# A nanobody against a RimJ/RimL family N-acetyltransferase

The surface this nanobody covers centres on a helix that mixes small hydrophobic side chains with polar and charged ones, flanked by the N-terminal strand and the C-terminal tail. It belongs to a RimJ/RimL family protein N-acetyltransferase from Saccharopolyspora.

Target sequence: MRVRTAVQDDEPELARIVHTAWSPESSVFPRPPLDAPAFTEPVRPEDVLVAVENAHPLGFAKLVPSSLAQPKVGSVTAHVQLIYGCSVAPEHQGRGVGTALLHAIRQESVARGARRITLKVLGSNPRAQALYQRHGYRVEGTLRGELFLQGDYVDDVLMALDLDSGA

Starting nanobody: EVQLVESGGGLVQAGGSLRLFCAASGFTVGDNLMAWLRQAPGKRREWVALITATGRKRYAKSVKDRFTISRDNAKNTVSLQMNSLKPEDTAIYFCAKIELYKGKRSLSWGQGTQVTVSS

The predicted pose of the binder on its target:
Amino acid sequence: MRVRTAVQDDEPELARIVHTAWSPESSVFPRPPLDAPAFTEPVRPEDVLVAVENAHPLGFAKLVPSSLAQPKVGSVTAHVQLIYGCSVAPEHQGRGVGTALLHAIRQESVARGARRITLKVLGSNPRAQALYQRHGYRVEGTLRGELFLQGDYVDDVLMALDLDSGA
Amino acid sequence: EVQLVESGGGLVQAGGSLRLFCAASGFTVGDNLMAWLRQAPGKRREWVALITATGRKRYAKSVKDRFTISRDNAKNTVSLQMNSLKPEDTAIYFCAKIELYKGKRSLSWGQGTQVTVSS
Repeated sequence: MRVRTAVQDDEPELARIVHTAWSPESSVFPRPPLDAPAFTEPVRPEDVLVAVENAHPLGFAKLVPSSLAQPKVGSVTAHVQLIYGCSVAPEHQGRGVGTALLHAIRQESVARGARRITLKVLGSNPRAQALYQRHGYRVEGTLRGELFLQGDYVDDVLMALDLDSGA
Repeated sequence: EVQLVESGGGLVQAGGSLRLFCAASGFTVGDNLMAWLRQAPGKRREWVALITATGRKRYAKSVKDRFTISRDNAKNTVSLQMNSLKPEDTAIYFCAKIELYKGKRSLSWGQGTQVTVSS
């Protein structure tokens, strides 16, 4: 298993992964169709890390500047990277794909000059929260009932990893 | 055992070029975050260039557009091409493996190679 930057030709398989891995606990959006674009502005293939085995994508993560979510303050958040989506194909879950992606995310964030990596995860997704916590991410806040999904109010959990803590 | 051996340093006139090499053993350079650091006399060690397992490269502002980091996975080596050298580039240059555990960094580096740029 290896992690690489995505290329445009990965798009059909990444779209399939998102469609098949979708659940109400993993996304605020409806299940995307199998042919939905995987690379939409402002996310480019080089913002996407793909875990592969025998040339086949197993999972991927989008890693973007925090300014993508908060463009008005982008000049003062240049040190922050955002995990803007992470999906593992259901048939490859439990094989360390998420761990490999998080390792690559740390390397990439260091290379981009980041001091922090941030993400949001649904309160209804304890498996993803546990994965991030095992990798040193900490909960920094919980927006209680922030989202109305599937007839229920769901918490939006804010998590972060500080990259300079090992000085 | 992780080992890093730098080579290719020497004396060069300002404006000249030099290529540094780093031979790695005990791990695969292509799977790791690799960097070049330097330490000038009386100064703190500073990072110069880095390359990730995915091939993304980053450079310190002072060397951007003059230095190029690259790797050769078949030879398990990392290199630093240094062009348009200036006297302020004079330093001991170290090749490093950067290991990231949660948010903490640990570095393994070699003994370094001296680069001296004369005016």

All structures here, and all verdicts on whether binding strengthens, weakens or holds, are computed rather than measured. Each trial makes substitutions in the parent, the best binder so far. Numbering runs sequentially along each chain and follows no antibody scheme.

## Trial 1: R58Q/L100Y

Binder R58, in CDR2, lies against target A111 and hydrogen-bonds to its backbone. Binder L100, in CDR3, rests on target R106, Q107 and V110. The binder bearing R58Q/L100Y is predicted to engage the target less tightly than the parent does. No reliable pose emerges, so neither the shorter glutamine nor the bulkier tyrosine can be singled out.

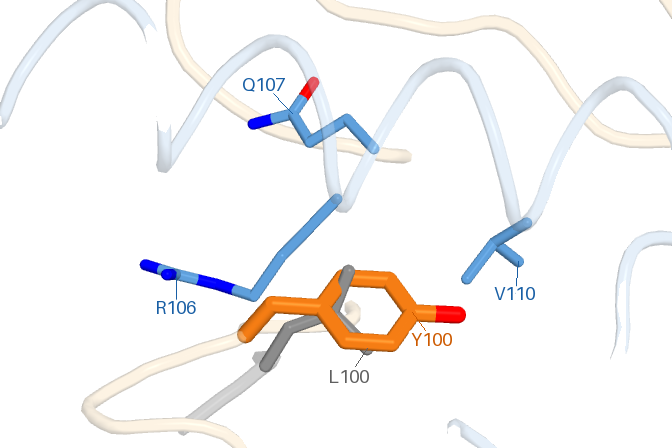
L100Y overlaid on the parent's pose, with the old side chain gray, the new one orange, and target R106, Q107 and V110 blue. Dashes in these pictures mark polar contacts in a single prediction; a bond that most other predictions lack is treated as absent in the text.

## Trial 2: T54L/R105Y

Binder T54 touches target V3 and R4 and hydrogen-bonds to E108, while binder R105 grazes target V110, D164 and G166. In silico, the variant's affinity declines relative to the parent. Its placement is uncertain, leaving no contacts to explain why.

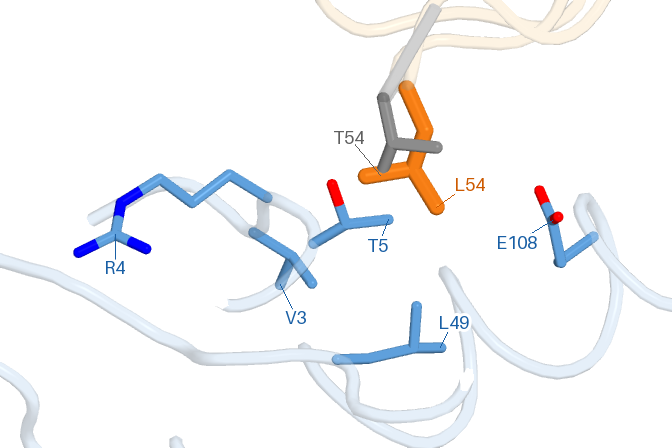
T54L among target V3, R4, T5, L49 and E108.

## Trial 3: L100Q/K104S

Binder L100 covers target R106, Q107 and V110, whereas binder K104 has no steady partner. With L100Q/K104S, modelled binding gets worse. There is no dependable pose, but a polar glutamine may suit target V110 less well than leucine does.

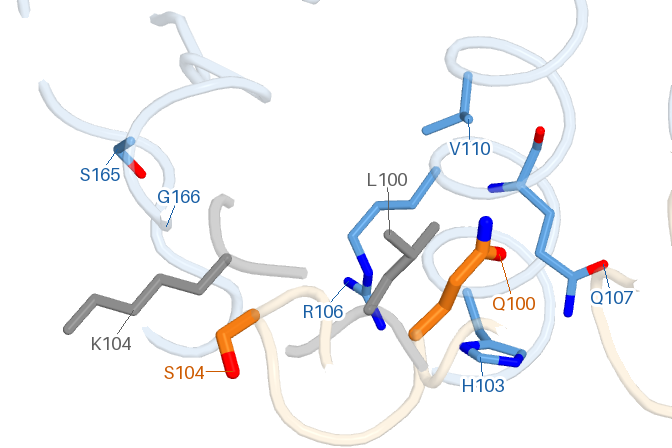
L100Q/K104S overlaid on the parent's pose near target R106, Q107, V110, S165 and G166.

## Trial 4: T52S/T54L

Binder T52 leans on target Q107, and binder T54 meets target V3 and R4 while hydrogen-bonding to E108. Against the parent, T52S/T54L wins on predicted binding by a wide margin, and both substitutions are carried forward.

Binder S52 now hydrogen-bonds to target E108, and binder L54 nestles against target V3, R4, L49 and E108, although binder A53 loses its backbone bond to target Q107. Plausibly, leucine covers a hydrophobic patch while serine takes over the glutamate. T54L also appears in losing trial 2, so the accompanying substitution matters.

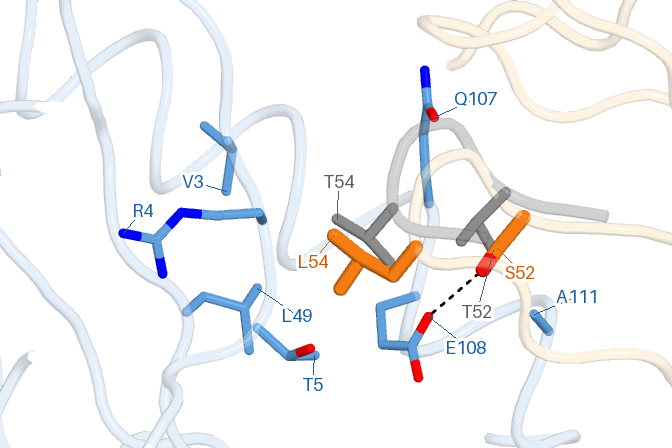
T52S/T54L beside target V3, R4, L49, Q107 and E108.

## Trial 5: N32S/R58K

Binder N32, in CDR1, brushes target Q107, and binder R58 now lies against target R112 and G113. With N32S/R58K in place, computed binding falls. Serine keeps the light touch, but lysine only skims target A111, R112 and G113, while binder W47 gains contact with target A167. Since lysine keeps the charge, arginine's reach and flat tip may be what counts.

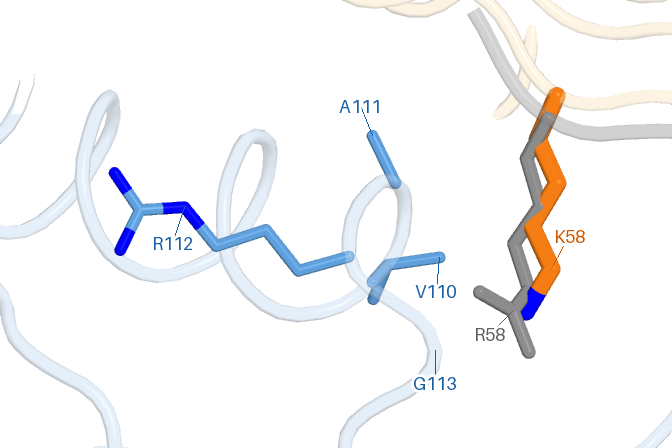
R58K beside target V110, A111, R112 and G113.

## Trial 6: A53S/Y101P/R105F/L107I

Binder A53 just reaches target Q107. Binder R105 contacts target D164 and S165, hydrogen-bonding to the D164 backbone, while binder Y101 and L107 have no steady partners. In the calculations, this set appears to boost binding, and all four substitutions are carried forward.

Binder S53 hydrogen-bonds to target Q107. Binder F105 lies along target D164, S165 and G166 and bonds to D164 through its own backbone, and binder L100 gains a backbone bond to target R106. The added hydroxyl and the ring against the tail are plausible contributors, and proline may stiffen CDR3, but none is tested alone.

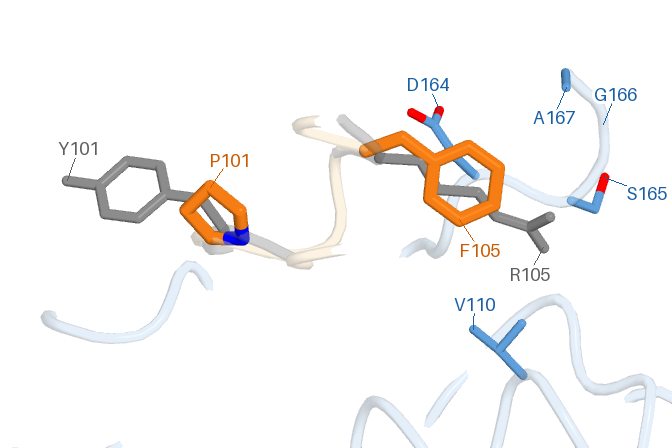
R105F and Y101P with target V110, D164, S165, G166 and A167.

## Trial 7: L33G/R56N/K104H/F105R

Binder L33 covers target Q107 and V110, binder R56 forms a salt bridge with target E108, and binder K104 and F105 both touch target D164. The binder bearing these substitutions is predicted to engage the target far less tightly than the parent does. It finds no convincing pose; losing both hydrophobic cover and a charge pair could loosen its hold on the helix.

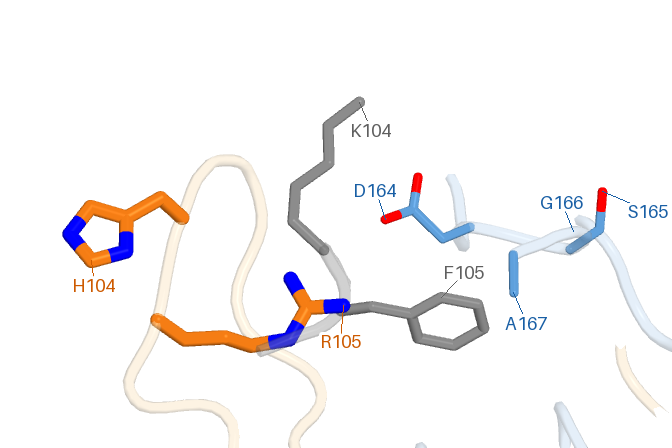
F105R and K104H overlaid on the parent's pose near target D164 to A167.

## Trial 8: S53A/L54T/F105R/I107L

All four substitutions restore starting residues. Binder S53 bonds to target Q107, L54 covers the target's V3/L49 patch, F105 lines the target's tail, and binder I107 has no steady contact. Computed affinity declines relative to the parent.

Alanine loses the hydrogen bond, and arginine touches only target D164. Threonine bonds to target E108 but gives up V3 and L49. The lost contacts seem to outweigh that bond and a new contact between binder W47 and target A167.

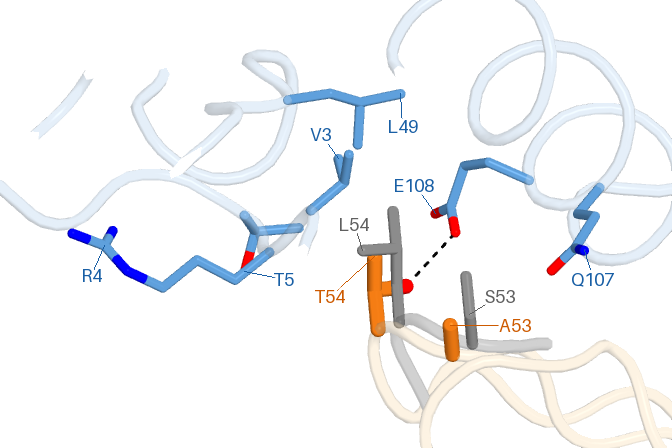
L54T and S53A with target V3, R4, T5, L49, Q107 and E108.

## Trial 9: R58H/G103Y

Binder R58 rests on target A111 and G113, and binder G103 shares a backbone-to-backbone hydrogen bond with target D164. When it comes to R58H/G103Y, predicted binding gets much worse. No trustworthy pose results. Histidine lacks arginine's reach, and tyrosine may disfavor a loop shape that glycine permits.

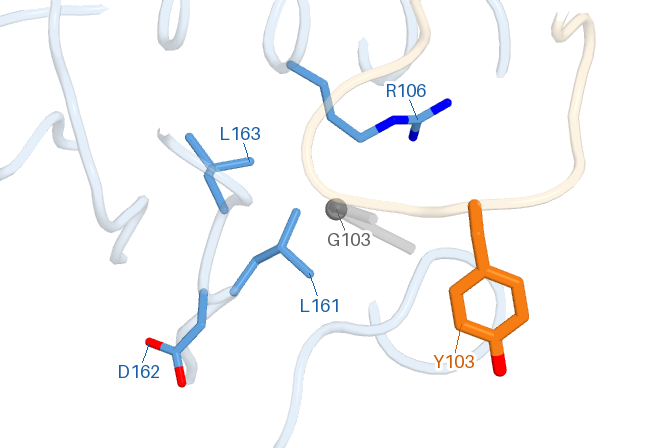
G103Y overlaid on the parent's pose near target R106, L161, D162 and L163.

## Trial 10: D31E/R58F

Binder D31 forms a salt bridge with target R2, and binder R58 meets target A111 and G113. Against the parent, D31E/R58F is expected to lose heavily on binding. The pose is unresolved. Glutamate keeps the charge but may misplace it, or a rigid ring may fit the helix end poorly.

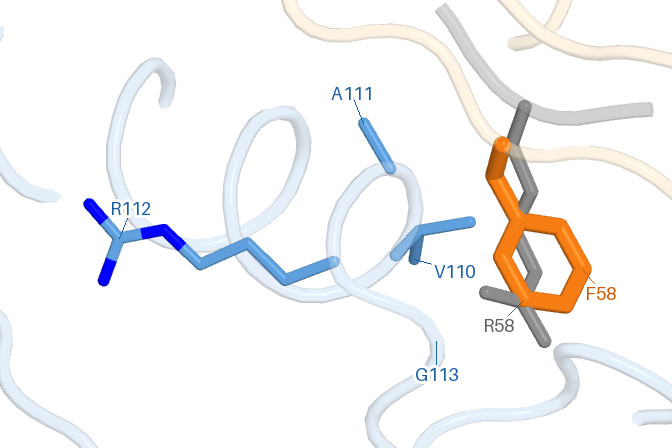
R58F beside target V110, A111, R112 and G113.

## Trial 11: S53R/R58L

Binder S53 hydrogen-bonds to target Q107, while binder R58 sits over target A111 and G113. With S53R/R58L in place, modelled binding falls sharply. The binder cannot be placed reliably. Arginine may crowd the serine's site, and leucine may be too short at position 58.

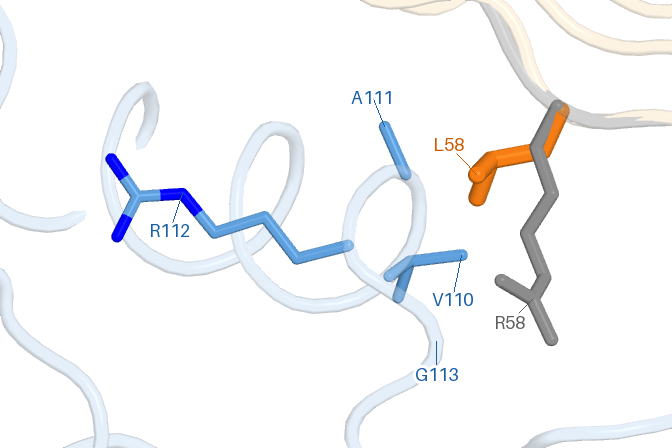
R58L overlaid on the parent's pose near target V110 to G113.

## Trial 12: D31N/N32P/R58G/G103P

Binder D31 pairs with target R2, N32 grazes target Q107, R58 touches target A111 and G113, and G103 bonds to target D164. Computationally, the set appears to compromise binding severely. No clear pose survives. Two charges disappear, and the prolines, which restrict the backbone and lack an amide hydrogen, may distort CDR1 and CDR3.

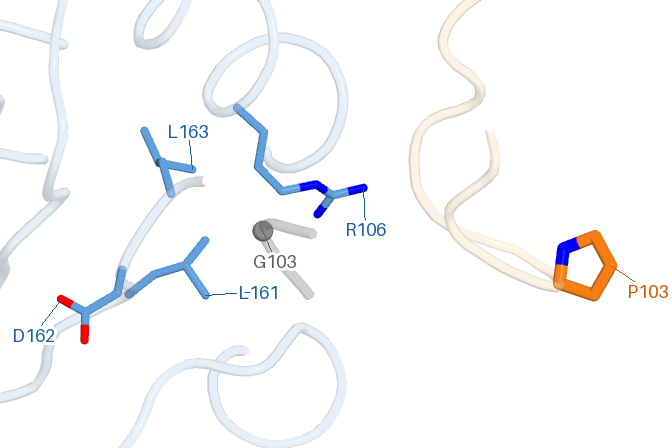
G103P overlaid on the parent's pose near target R106, L161, D162 and L163.

## Trial 13: D31K/L54V/K57S/L100G

Binder D31 pairs with target R2, and binder K57 skims target A111. Binder L54 and L100 cover the target's V3/L49 patch and helix, respectively. This variant is predicted to engage the target far less tightly than the parent does. Without a credible pose, we can only infer that lysine repels target R2 or that trimming both leucines sacrifices packing.

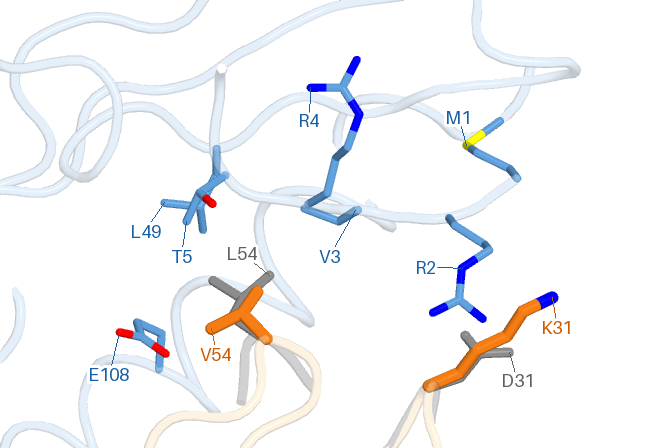
L54V and D31K overlaid on the parent's pose near target R2, V3, R4, L49 and E108.

## Trial 14: D31G/S52R/L100Q/G103Y

Binder D31 pairs with target R2, and binder S52 hydrogen-bonds to target E108. Binder L100 and G103 make backbone bonds to target R106 and D164, respectively. In silico, affinity declines steeply relative to the parent. The pose is uncertain, and with contacts in all three CDRs altered, the cause cannot be located.

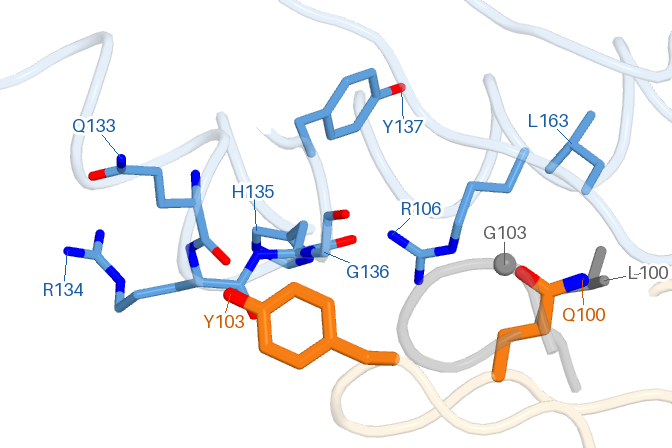
G103Y and L100Q overlaid on the parent's pose near target R106, R134, H135, G136 and L163.

## Trial 15: L33I/S52T/R56K/P101Y

Binder L33 lies on target Q107 and V110, binder S52 and R56 both hold target E108, and binder P101 has no steady partner. With these substitutions, predicted binding gets much worse. No reliable pose is found, although three changes are conservative. The helix may demand exact side-chain shapes, or proline may support the CDR3 conformation.

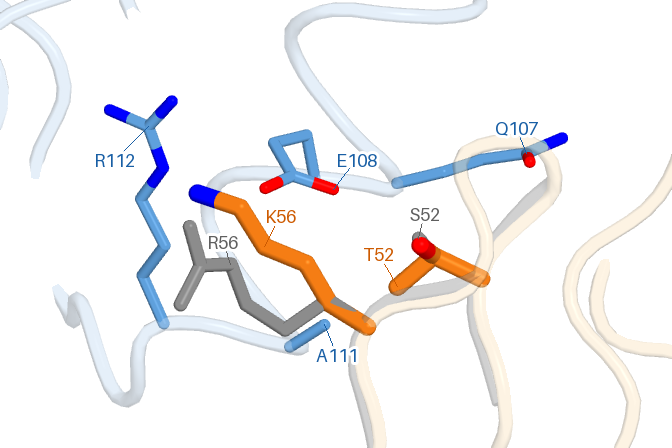
R56K and S52T overlaid on the parent's pose near target Q107, E108, A111 and R112.

## Trial 16: N32S/K104N

Binder N32 lightly touches target Q107, and binder K104 leans on target D164. Against the parent, N32S/K104N likely loses on computed binding. Serine still brushes target Q107, to which binder D31 gains a backbone bond. However, asparagine makes no steady contact, and binder F105 loses its backbone bond to target D164, suggesting a looser hold on the tail.

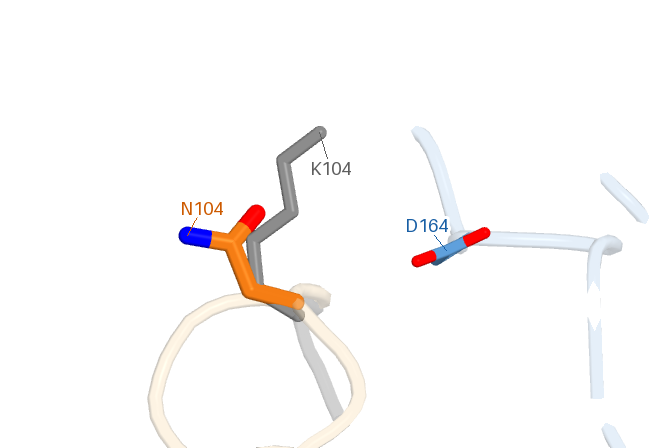
K104N beside target D164.

## Trial 17: N32S/S53G/L54K/F105V

Binder N32 grazes target Q107, which binder S53 hydrogen-bonds. Binder L54 covers the target's V3/L49 patch, and binder F105 lines its tail. With all four substitutions in place, predicted binding falls steeply. The pose is unsettled. Lysine would bring positive charge to a hydrophobic patch near target R4, while glycine removes a hydroxyl and valine offers less surface; any could contribute.

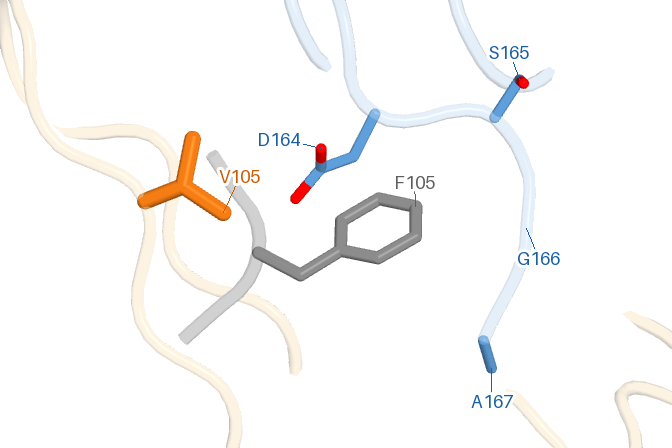
F105V overlaid on the parent's pose near target D164 to A167.

## Trial 18: S52N/K57I/E99D/F105R

Binder S52 bonds to target E108, K57 brushes target A111, and F105 lies along target D164 to G166; binder E99 has no steady contact. In the model, this set appears to compromise binding.

Asparagine bonds to target E108 and the Q107 backbone. The new arginine bonds to the target's G166 backbone, but the bond to target D164 disappears, and binder R56 loses contact with target R112. The new hydrogen bonds apparently do not repay these losses, though the contacts identify no single cause.

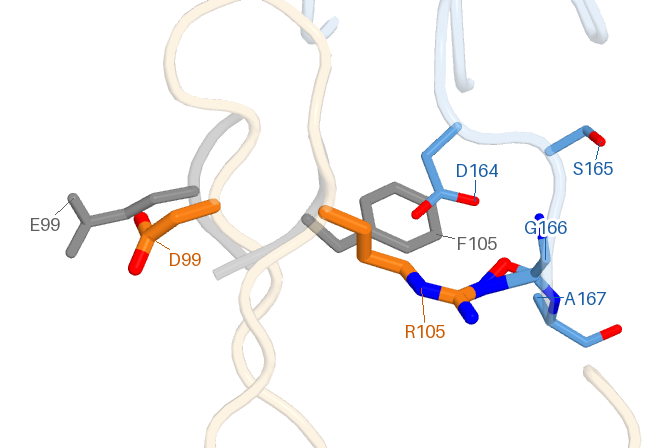
F105R and E99D with target D164, S165, G166 and A167.

## The resulting design

The best design is that of trial 6, carrying T52S/A53S/T54L/Y101P/R105F/L107I. It is predicted to bind far better than the starting nanobody, with moderate confidence in the modelled interface.

Final sequence: EVQLVESGGGLVQAGGSLRLFCAASGFTVGDNLMAWLRQAPGKRREWVALISSLGRKRYAKSVKDRFTISRDNAKNTVSLQMNSLKPEDTAIYFCAKIELPKGKFSISWGQGTQVTVSS

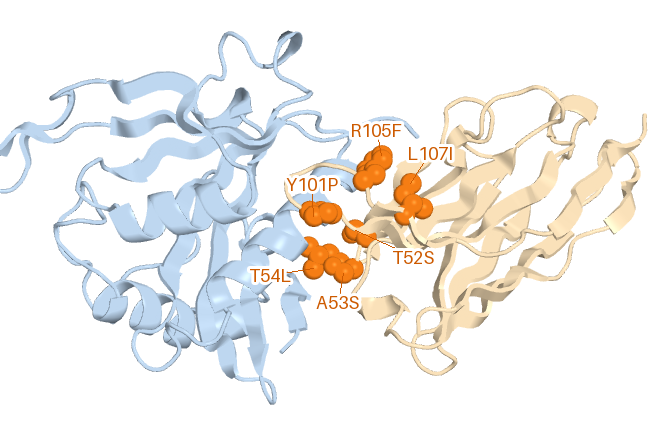
The whole final complex, with the target pale blue, the binder pale orange, and side chains that differ from the start as orange spheres.

## What this target wants from a binder

Along the target helix, the predictions favor leucines at binder positions 33, 50 and 100, covering target Q107, V110 and A111. They favor small hydroxyl side chains at binder 52 and 53, bonding to target E108 and Q107. Arginine suits binder 56, where it pairs with target E108, and binder 58, at the helix end.

On the target's N-terminal side, the favored residues are leucine at binder 54, against target V3 and L49, and aspartate at binder 31, opposite target R2. At the tail, binder G103, K104 and F105 gather around target D164, supplying backbone hydrogen bonds and a broad aromatic surface.

The predictions argue against replacing binder R58 or G103, shrinking the interface leucines or making them polar, and removing the negative charge at binder 31. Because every trial changes several residues, each of these preferences remains an inference from combinations.